Client: My target is a DUF5615 domain-containing protein, possibly just one domain of it: MKFLVDENTGIKVSHFLSEQGYDSVSATEKFLGFTDKVILKKAEQEKRIVITNDKDFGDLIFYHGLNSRGVVLLRLVDESVQNKIKIIKILLEKHQDKIKGNFVVVSENNIRVRKL

The starting binder is a nanobody: EVQLVESGGGLVRAGGSLRLSCAASLRSSDLRVNGSGWFRQDPGKEREFVAAIQWIEDITSYPDSVKGRFTISKDNARNAVYLQMNNLKPEDTAVYYCAVSVYNPRSGTYRLYWGQGTQVTVSS

Backbone model:
């Protein structure tokens, strides 16, 4: 499973995924200066799941019709890097099968899945 | 494994121009610059995106606040990026930071490196 981690989610989250053996890139590091629309297009071209804190990716997919193989939207009260990593670990350990092909909204206590 | 040298800041009157420079020294000949950019920061505020250039395709990006006044360019031979700032306004006053994305083909990874910052002050 390949990931693209959006700027707002942070470089350290992408580095964590790489350390765990996933093919992960940071939008900040690889695609410096590109818009969210271009980032989403690049993620689909490279067959990557987008991890983001920015709900505007939902608008790009559901309102503007852009393609995606999966999005994880983090909606966290505690937006620390440590908490993002904790939540992502739980998601990947227990709900990985729900990610591909879906728009997944994750909070500290809840996971919501919408089919793409 | 990467050092950045920034220069070109200073004090200028409103309406004036400055050119910022940032040269990257890559420790290994295998490393490649992937992209470069400039950010700026006022004390107590978040760092603001100013300009970026993708090195393979020469695609540039600017926010509306500087579009038409600032131009980013690069020199592949020197691993350098430049920011030409024209028609400067007092609100452009900030510390400007160079950012360089470097690709390491041995690890297949990208890393972002930051300069130490250079002060730009625009007086009325």
């Amino acid at each position: 499973m390949k990931f693209l981690v959006d700027e707002n989610t942070g470089i350290k989250v992408s580095h964590f995924l790489s350390e765990q053996g996933y093919d992960s890139v940071s939008a900040t590091e690889k695609f410096l200066g590109f818009t969210d629309k271009v980032i989403l297009k690049k993620a689909e071209q490279e067959k990557r799941i987008v991890i983001t804190n920015d709900k505007d990716f939902g608008d790009l997919i559901f309102y503007h019709g852009l393609n995606s193989r999966g999005v994880v939207l983090l909606r966290l009260v505690d937006e620390s890097v440590q908490n993002k990593i904790k939540i992502i670990k739980i998601l990947l350990e227990k709900h990985q099968d729900k990610i591909k092909g879906n728009f997944v909204v994750v909070s500290e206590n809840n996971i919501r899945v919408r089919k793409l | 494994e990467v050092q950045l040298v920034e220069s070109g800041g200073g004090l200028v009157r409103a309406g004036g121009s400055l050119r910022l420079s940032c040269a990257a020294s890559l420790r290994s000949s295998d490393l490649r610059v992937n992209g470069s950019g400039w950010f700026r920061q006022d004390p107590g505020k978040e760092r603001e995106f100013v300009a970026a250039i993708q090195w393979i395709e020469d695609i540039t990006s600017y926010p509306d606040s500087v579009k038409g006044r600032f131009t980013i360019s690069k020199d592949n031979a020197r691993n350098a990026v430049y920011l030409q700032m024209n028609n400067l306004k007092p609100e452009d006053t900030a510390v400007y930071y160079c950012a360089v994305s470097v690709y390491n083909p041995r690890s297949g990874t990208y890393r972002l490196y930051w300069g130490q910052g250079t002060q730009v002050t625009v007086s009325s």

How does it sit?

Consultant: Every structure and outcome here is computed, and none reflects a measured affinity. Numbering is sequential along each chain, with no antibody scheme.

The nanobody gathers around a target loop. Its Phe39 and Ala52 rest against target Leu32, Phe49 against target Gly33, and Gln54 and Ile59 against target Phe34. Binder Gln54 and Ser61 hydrogen-bond to that loop's backbone. On the adjoining helix, binder Asn34 bonds to the backbone of target Lys30, and Ser101 to that of target Glu29. Binder Tyr110 lies across both, the backbone of binder Leu112 bonds to target Glu29, and Arg111 reaches target His15.

Client: With that nanobody as the baseline, what about alanine in place of Gly35 and leucine in place of Val102?

Consultant: This mutant comes out ahead in the prediction and becomes the baseline. In CDR1, Gly35 had no lasting contact, whereas alanine's methyl group meets target Leu32. Binder Asn34 also gains a hydrogen bond to the backbone of target Glu29. Position 102, in CDR3, makes no steady contact either way, so alanine is the likelier contributor.

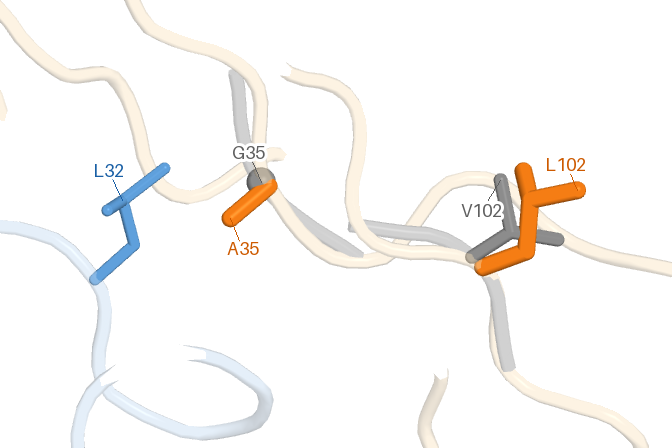
Alanine in place of Gly35 and leucine in place of Val102, with old side chains gray, new ones orange and target Leu32 blue. In every panel, a dashed line is a polar contact in that particular model; the description keeps to bonds found in a majority of the models.

Client: And alanine in place of Ser101, with histidine in place of Tyr110?

Consultant: These CDR3 substitutions are predicted to destabilize the complex greatly, leaving no reliable placement. Alanine lacks the hydroxyl that bonded to the backbone of target Glu29, and histidine offers target Glu29 and Lys30 a smaller, more polar ring. Either could be responsible.

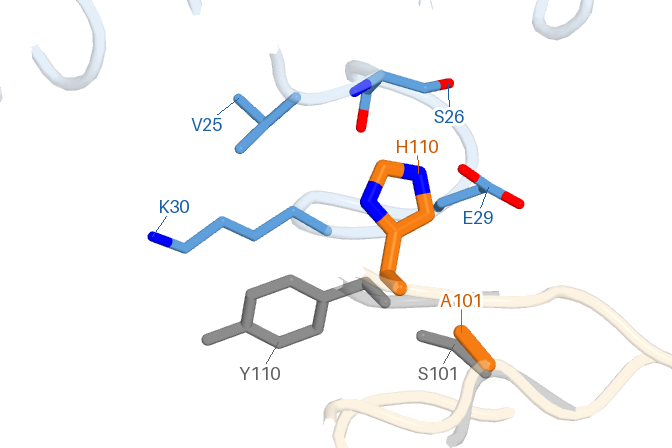
Alanine in place of Ser101 and histidine in place of Tyr110, overlaid on the baseline pose near target Glu29 and Lys30.

Client: What about valine in place of Ser61 and histidine in place of Leu112?

Consultant: That mutant falls far behind in the prediction, and its position is uncertain. Valine cannot make serine's side-chain bond to the backbone of target Gly33. Leu112 lay against target Ile11, a hydrophobic contact that may suit histidine poorly.

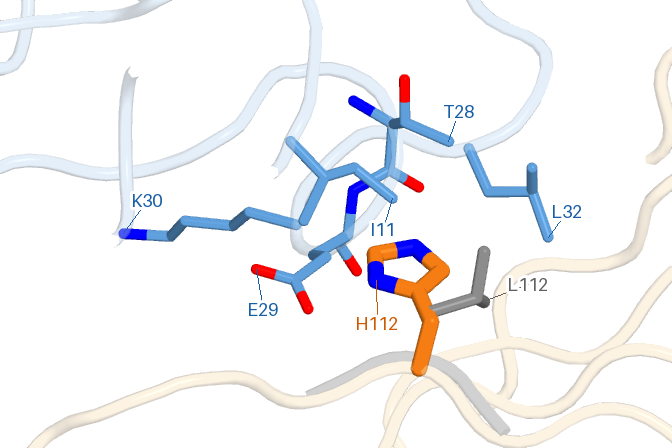
Histidine in place of Leu112, overlaid on the baseline pose near target Ile11 and Glu29.

Client: Tyrosine in place of Ala35, with arginine in place of Ala52?

Consultant: The pair is predicted to destabilize the complex. Both keep the alanines' contact with target Leu32. Tyrosine adds a bond to the backbone of target Thr28, while arginine bonds to that of Leu32 and reaches target Phe34. However, binder Gln54 and Arg111 lose their hydrogen bonds, so the added bulk may unsettle the surrounding fit.

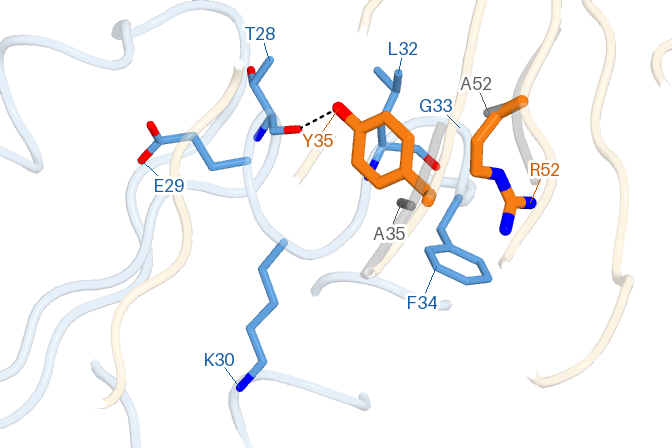
Tyrosine in place of Ala35 and arginine in place of Ala52, with target Thr28, Leu32 and Phe34.

Client: How about arginine in place of both Asn34 and Ser36?

Consultant: It comes out behind in the prediction. Asn34 bonded to the backbone of target Glu29 and Lys30, while arginine only grazes target Lys30 and Phe34. Position 36 stays marginal. Binder Phe49 gains contact with target Leu32, but Arg111 loses its bond to target His15. The lost hydrogen bonds plausibly explain the setback.

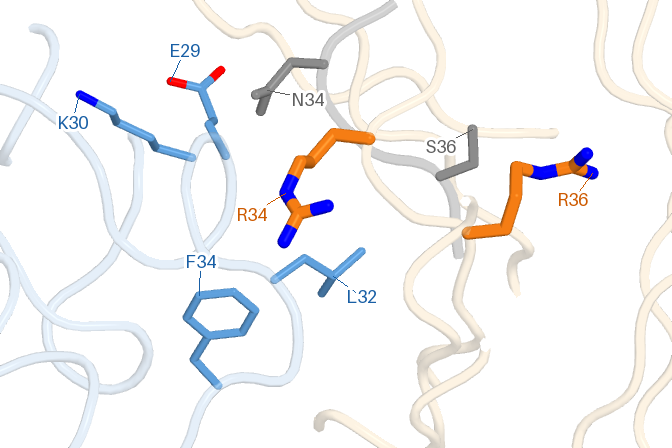
Arginine in place of both Asn34 and Ser36, with target Glu29, Lys30, Leu32 and Phe34.

Client: Tryptophan in place of Asn34 and phenylalanine in place of Gly37?

Consultant: The prediction puts this far behind, with no dependable arrangement. Tryptophan removes the amide that bonded to the target helix, and a ring at position 37 may not fit where glycine just brushed target Leu32.

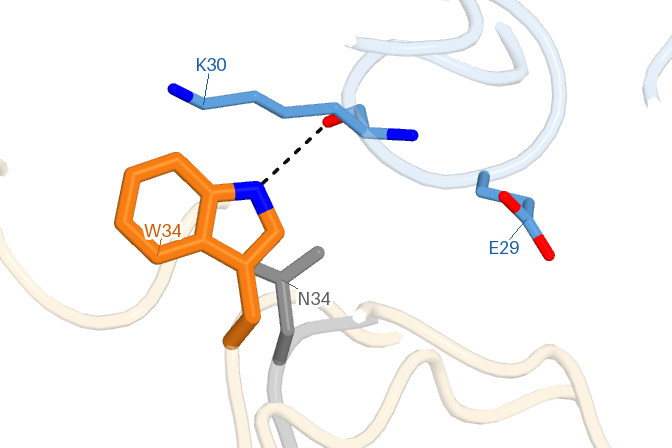
Tryptophan in place of Asn34, with target Glu29 and Lys30.

Client: What happens with tryptophan in place of Ala35 and serine in place of Arg111?

Consultant: They are predicted to destabilize the complex severely. The geometry is unresolved, so I can only infer that tryptophan crowds target Leu32, or that serine is too short to replace arginine against target His15.

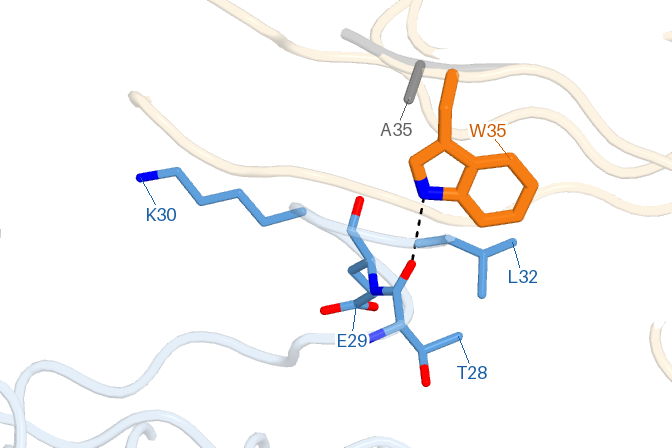
Tryptophan in place of Ala35, with target Thr28, Glu29, Lys30 and Leu32.

Client: Glycine in place of Ser36, plus isoleucine in place of Tyr110?

Consultant: This one comes out behind in the prediction. The contacts don't explain why: position 36 still skims target Leu32, and isoleucine still meets target Glu29 and Lys30. A flat ring may cover those long side chains better, or glycine may loosen CDR1.

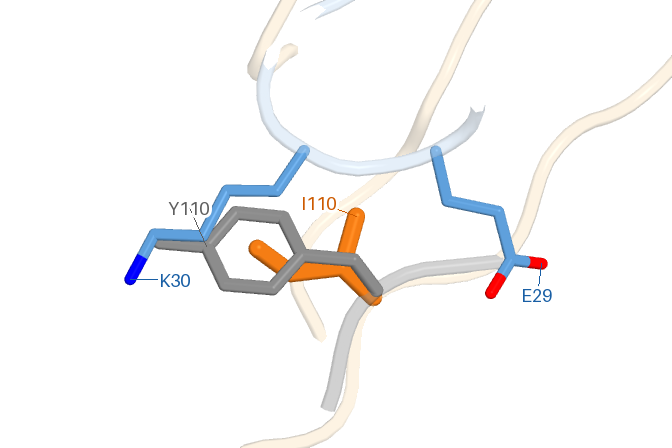
Isoleucine in place of Tyr110, with target Glu29 and Lys30.

Client: And methionine in place of Gln54, with phenylalanine in place of Tyr110?

Consultant: Together they are predicted to stabilize the complex, and both enter the baseline. In CDR2, methionine gives up glutamine's bond to the backbone of target Leu32 but touches target Phe31 as well as Phe34. Its flexible, nonpolar chain suits aromatic neighbours. Phe110 keeps tyrosine's contacts and adds target Val25.

Binder Ala52 and Ser61 now meet target Phe34, and Leu112 meets target Leu32. Meanwhile, binder Asn34 and Leu112 lose their bonds to target Glu29, and Ser61 its bond to target Gly33. Broader hydrophobic contact seems to outweigh those losses, though neither substitution can be credited alone.

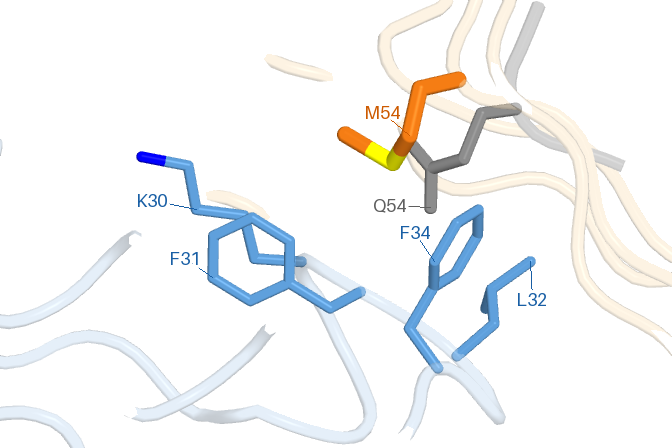
Methionine in place of Gln54, with target Phe31, Leu32 and Phe34.

Client: Valine in place of Ala52 and proline in place of Ser61?

Consultant: In the prediction, that comes out behind. Valine keeps alanine's contact with target Leu32 but loses target Phe34, which position 61 still touches. Binder Leu112 regains its backbone bond to target Glu29, yet Ala35 leaves target Leu32 and Met54 leaves target Phe31. Valine's branching or proline's rigidity may distort the fit.

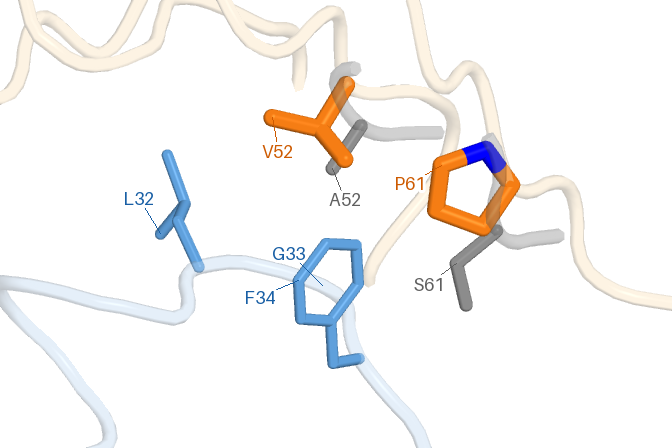
Valine in place of Ala52 and proline in place of Ser61, with target Leu32, Gly33 and Phe34.

Client: What about serine in place of Ala52 and aspartate in place of Ser101?

Consultant: This mutant is predicted to destabilize the complex greatly and cannot be placed with confidence. Serine brings a hydroxyl to where alanine met the nonpolar target Leu32 and Phe34. Aspartate puts a negative charge where serine bonded to the backbone of target Glu29, itself acidic. Both are plausible mismatches.

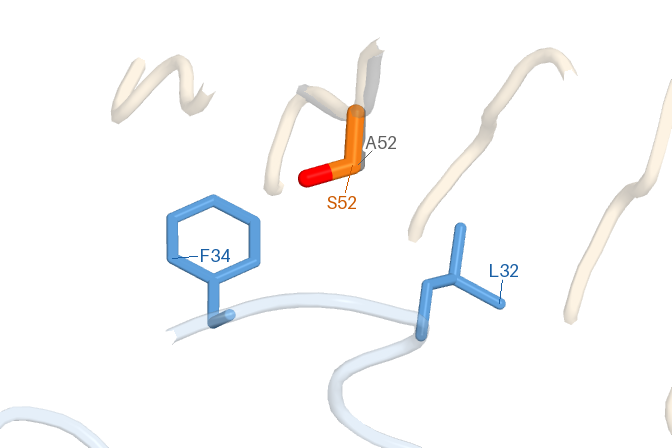
Serine in place of Ala52, overlaid on the baseline pose near target Leu32 and Phe34.

Client: Leucine in place of Ile59, with glycine in place of Ser61?

Consultant: The prediction puts this mutant ahead, making it the baseline. Leucine rests against target Phe34 as isoleucine did, while glycine retains only a trace of serine's contact with that ring. The contacts offer no clear reason for the gain, although CDR2 may settle more comfortably.

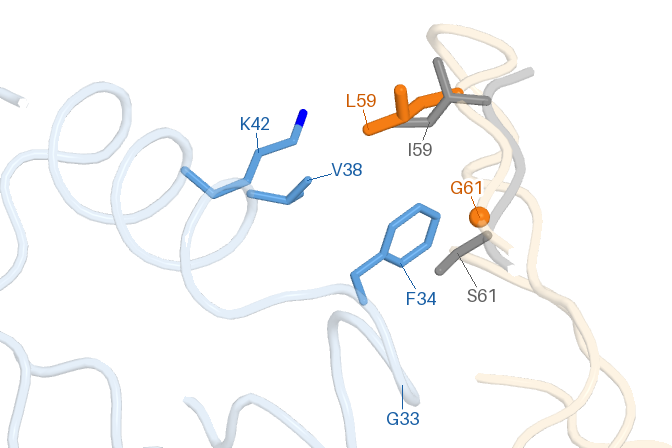
Leucine in place of Ile59 and glycine in place of Ser61, with target Gly33, Phe34, Val38 and Lys42.

Client: Proline in place of Ile53 and isoleucine in place of Leu112?

Consultant: They come out far behind in the prediction, and the nanobody shifts. Position 53 has no lasting target contact before or after, but binder Ala52 loses target Leu32 and Phe34, and Met54 loses target Phe31, suggesting that proline reshapes CDR2. Position 112 also loses target Leu32. New hydrogen bonds to target Glu29, from binder Asn34 and the Ile112 backbone, apparently cannot compensate.

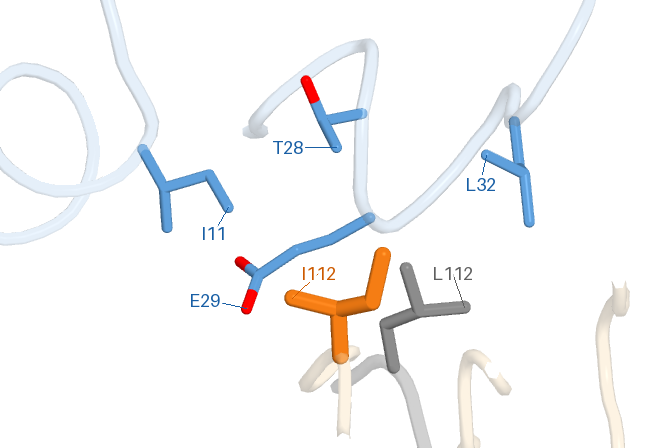
Isoleucine in place of Leu112, with target Ile11, Glu29 and Leu32.

Client: How does glycine in place of Asp58 fare, with tyrosine in place of Phe110?

Consultant: It comes out about level in the prediction, so the baseline stays. Neither residue at 58 engages the target steadily. Tyrosine keeps the ring's contacts with target Val25 and Lys30, touches target Glu29 and hydrogen-bonds to Lys30, without evident net benefit.

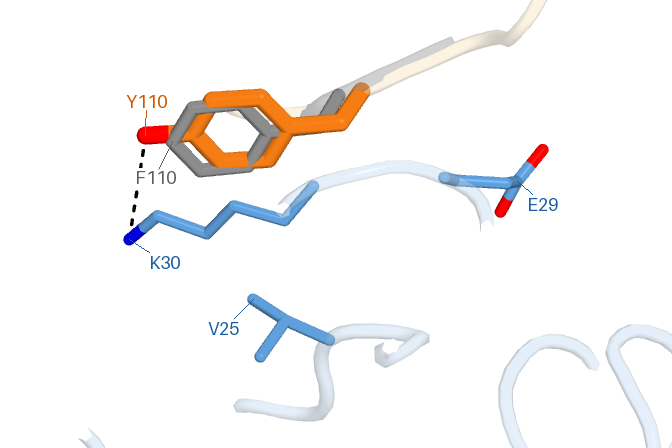
Tyrosine in place of Phe110, with target Val25, Glu29 and Lys30.

Client: Aspartate in place of Asn34, plus leucine in place of Ala52?

Consultant: These are predicted to destabilize the complex sharply, and no trustworthy arrangement emerges. Aspartate cannot donate the hydrogen bond that asparagine probably gave the backbone of target Lys30. Leucine may overfill alanine's space beside target Leu32 and Phe34.

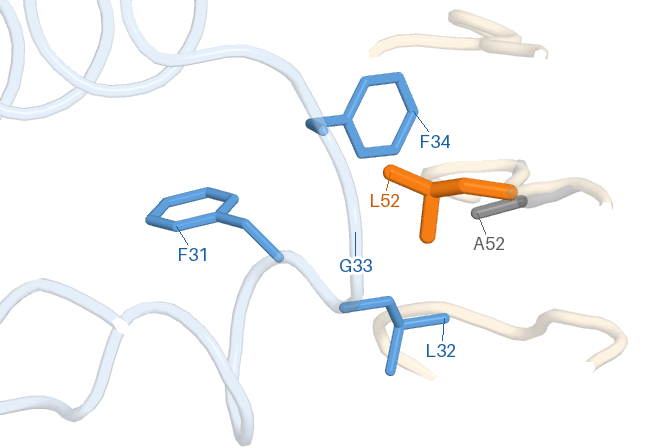
Leucine in place of Ala52, overlaid on the baseline pose near target Leu32 and Phe34.

Client: And serine in place of Gly37, with threonine in place of Ser101?

Consultant: That lands far behind in the prediction. Threonine preserves the bond to the backbone of target Glu29 and adds contact there, while position 37 still only brushes target Leu32. Binder Trp114 gains contact with that leucine, but binder Ala35 and Ala52 lose it, and Arg111 no longer lies against target His15. Even a little added bulk may disturb the seating.

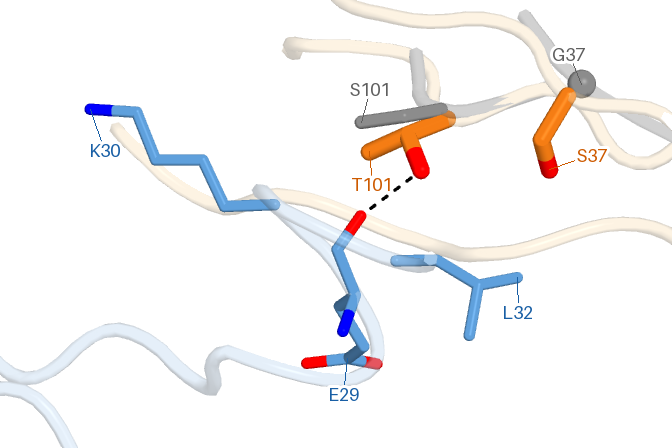
Serine in place of Gly37 and threonine in place of Ser101, with target Glu29, Lys30 and Leu32.

Client: Isoleucine in place of Val33, with tyrosine in place of Phe110?

Consultant: The prediction is essentially unchanged, and neither substitution is kept. Binder position 33 has no steady contact either way. Tyrosine again adds contact with target Glu29 and a bond to target Lys30, perhaps merely replacing bonds to water.

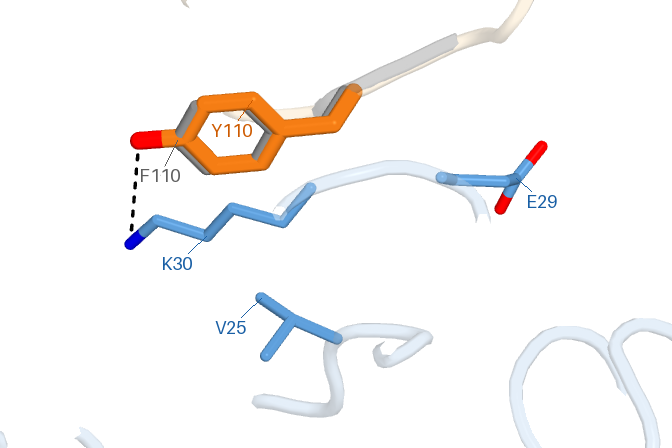
Tyrosine in place of Phe110, beside target Val25, Glu29 and Lys30.

Client: What about phenylalanine in place of Gly37 and valine in place of Ser101?

Consultant: The mutant is predicted to destabilize the complex greatly, leaving its placement unsettled. Valine has no hydroxyl for the backbone of target Glu29, and phenylalanine may crowd target Leu32 where glycine left room.

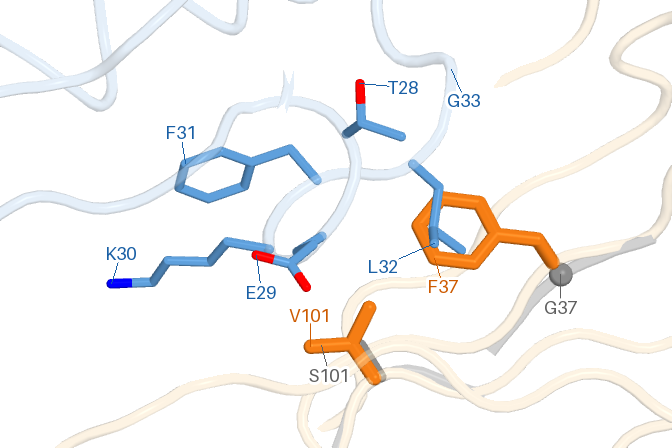
Phenylalanine in place of Gly37 and valine in place of Ser101, overlaid on the baseline pose near target Glu29 and Leu32.

Client: Which design is best overall?

Consultant: This one, far ahead of the start in the prediction: EVQLVESGGGLVRAGGSLRLSCAASLRSSDLRVNASGWFRQDPGKEREFVAAIMWIEDLTGYPDSVKGRFTISKDNARNAVYLQMNNLKPEDTAVYYCAVSLYNPRSGTFRLYWGQGTQVTVSS

It carries alanine in place of Gly35, methionine in place of Gln54, leucine in place of Ile59, glycine in place of Ser61, leucine in place of Val102 and phenylalanine in place of Tyr110. Its confidently modelled interface also includes salt bridges from binder Glu57 to target Lys42 and from binder Arg111 to target Glu29.

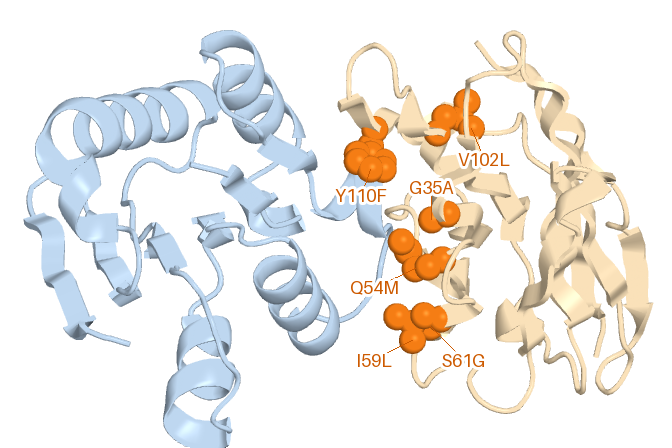
The whole final complex, with the target pale blue, the binder pale orange and side chains that differ from the start as orange spheres.

Client: So what does this target want from a binder?

Consultant: The predictions favor a close, nonpolar fit around target Phe31, Leu32 and Phe34. On the binder, that means alanine at 35 and 52, Phe39 and Leu112 around the target leucine, and Met54 and Leu59 against the aromatic patch, with glycine at 37 and 61.

Along the target helix, they favor binder Asn34 and Ser101, compact hydrogen-bond donors that reach the backbone. Position 110 does about equally well with phenylalanine or tyrosine, and binder Arg111 supplies the length and charge for target His15 and Glu29.

Because substitutions came in pairs, these individual preferences are inferences. Still, the predictions argue against bulky residues at binder positions 35 and 52, enlarging Gly37, proline at 53 or 61, and replacing Asn34 or Ser101. They also discourage gaining hydrogen bonds at the cost of the fit around target Leu32.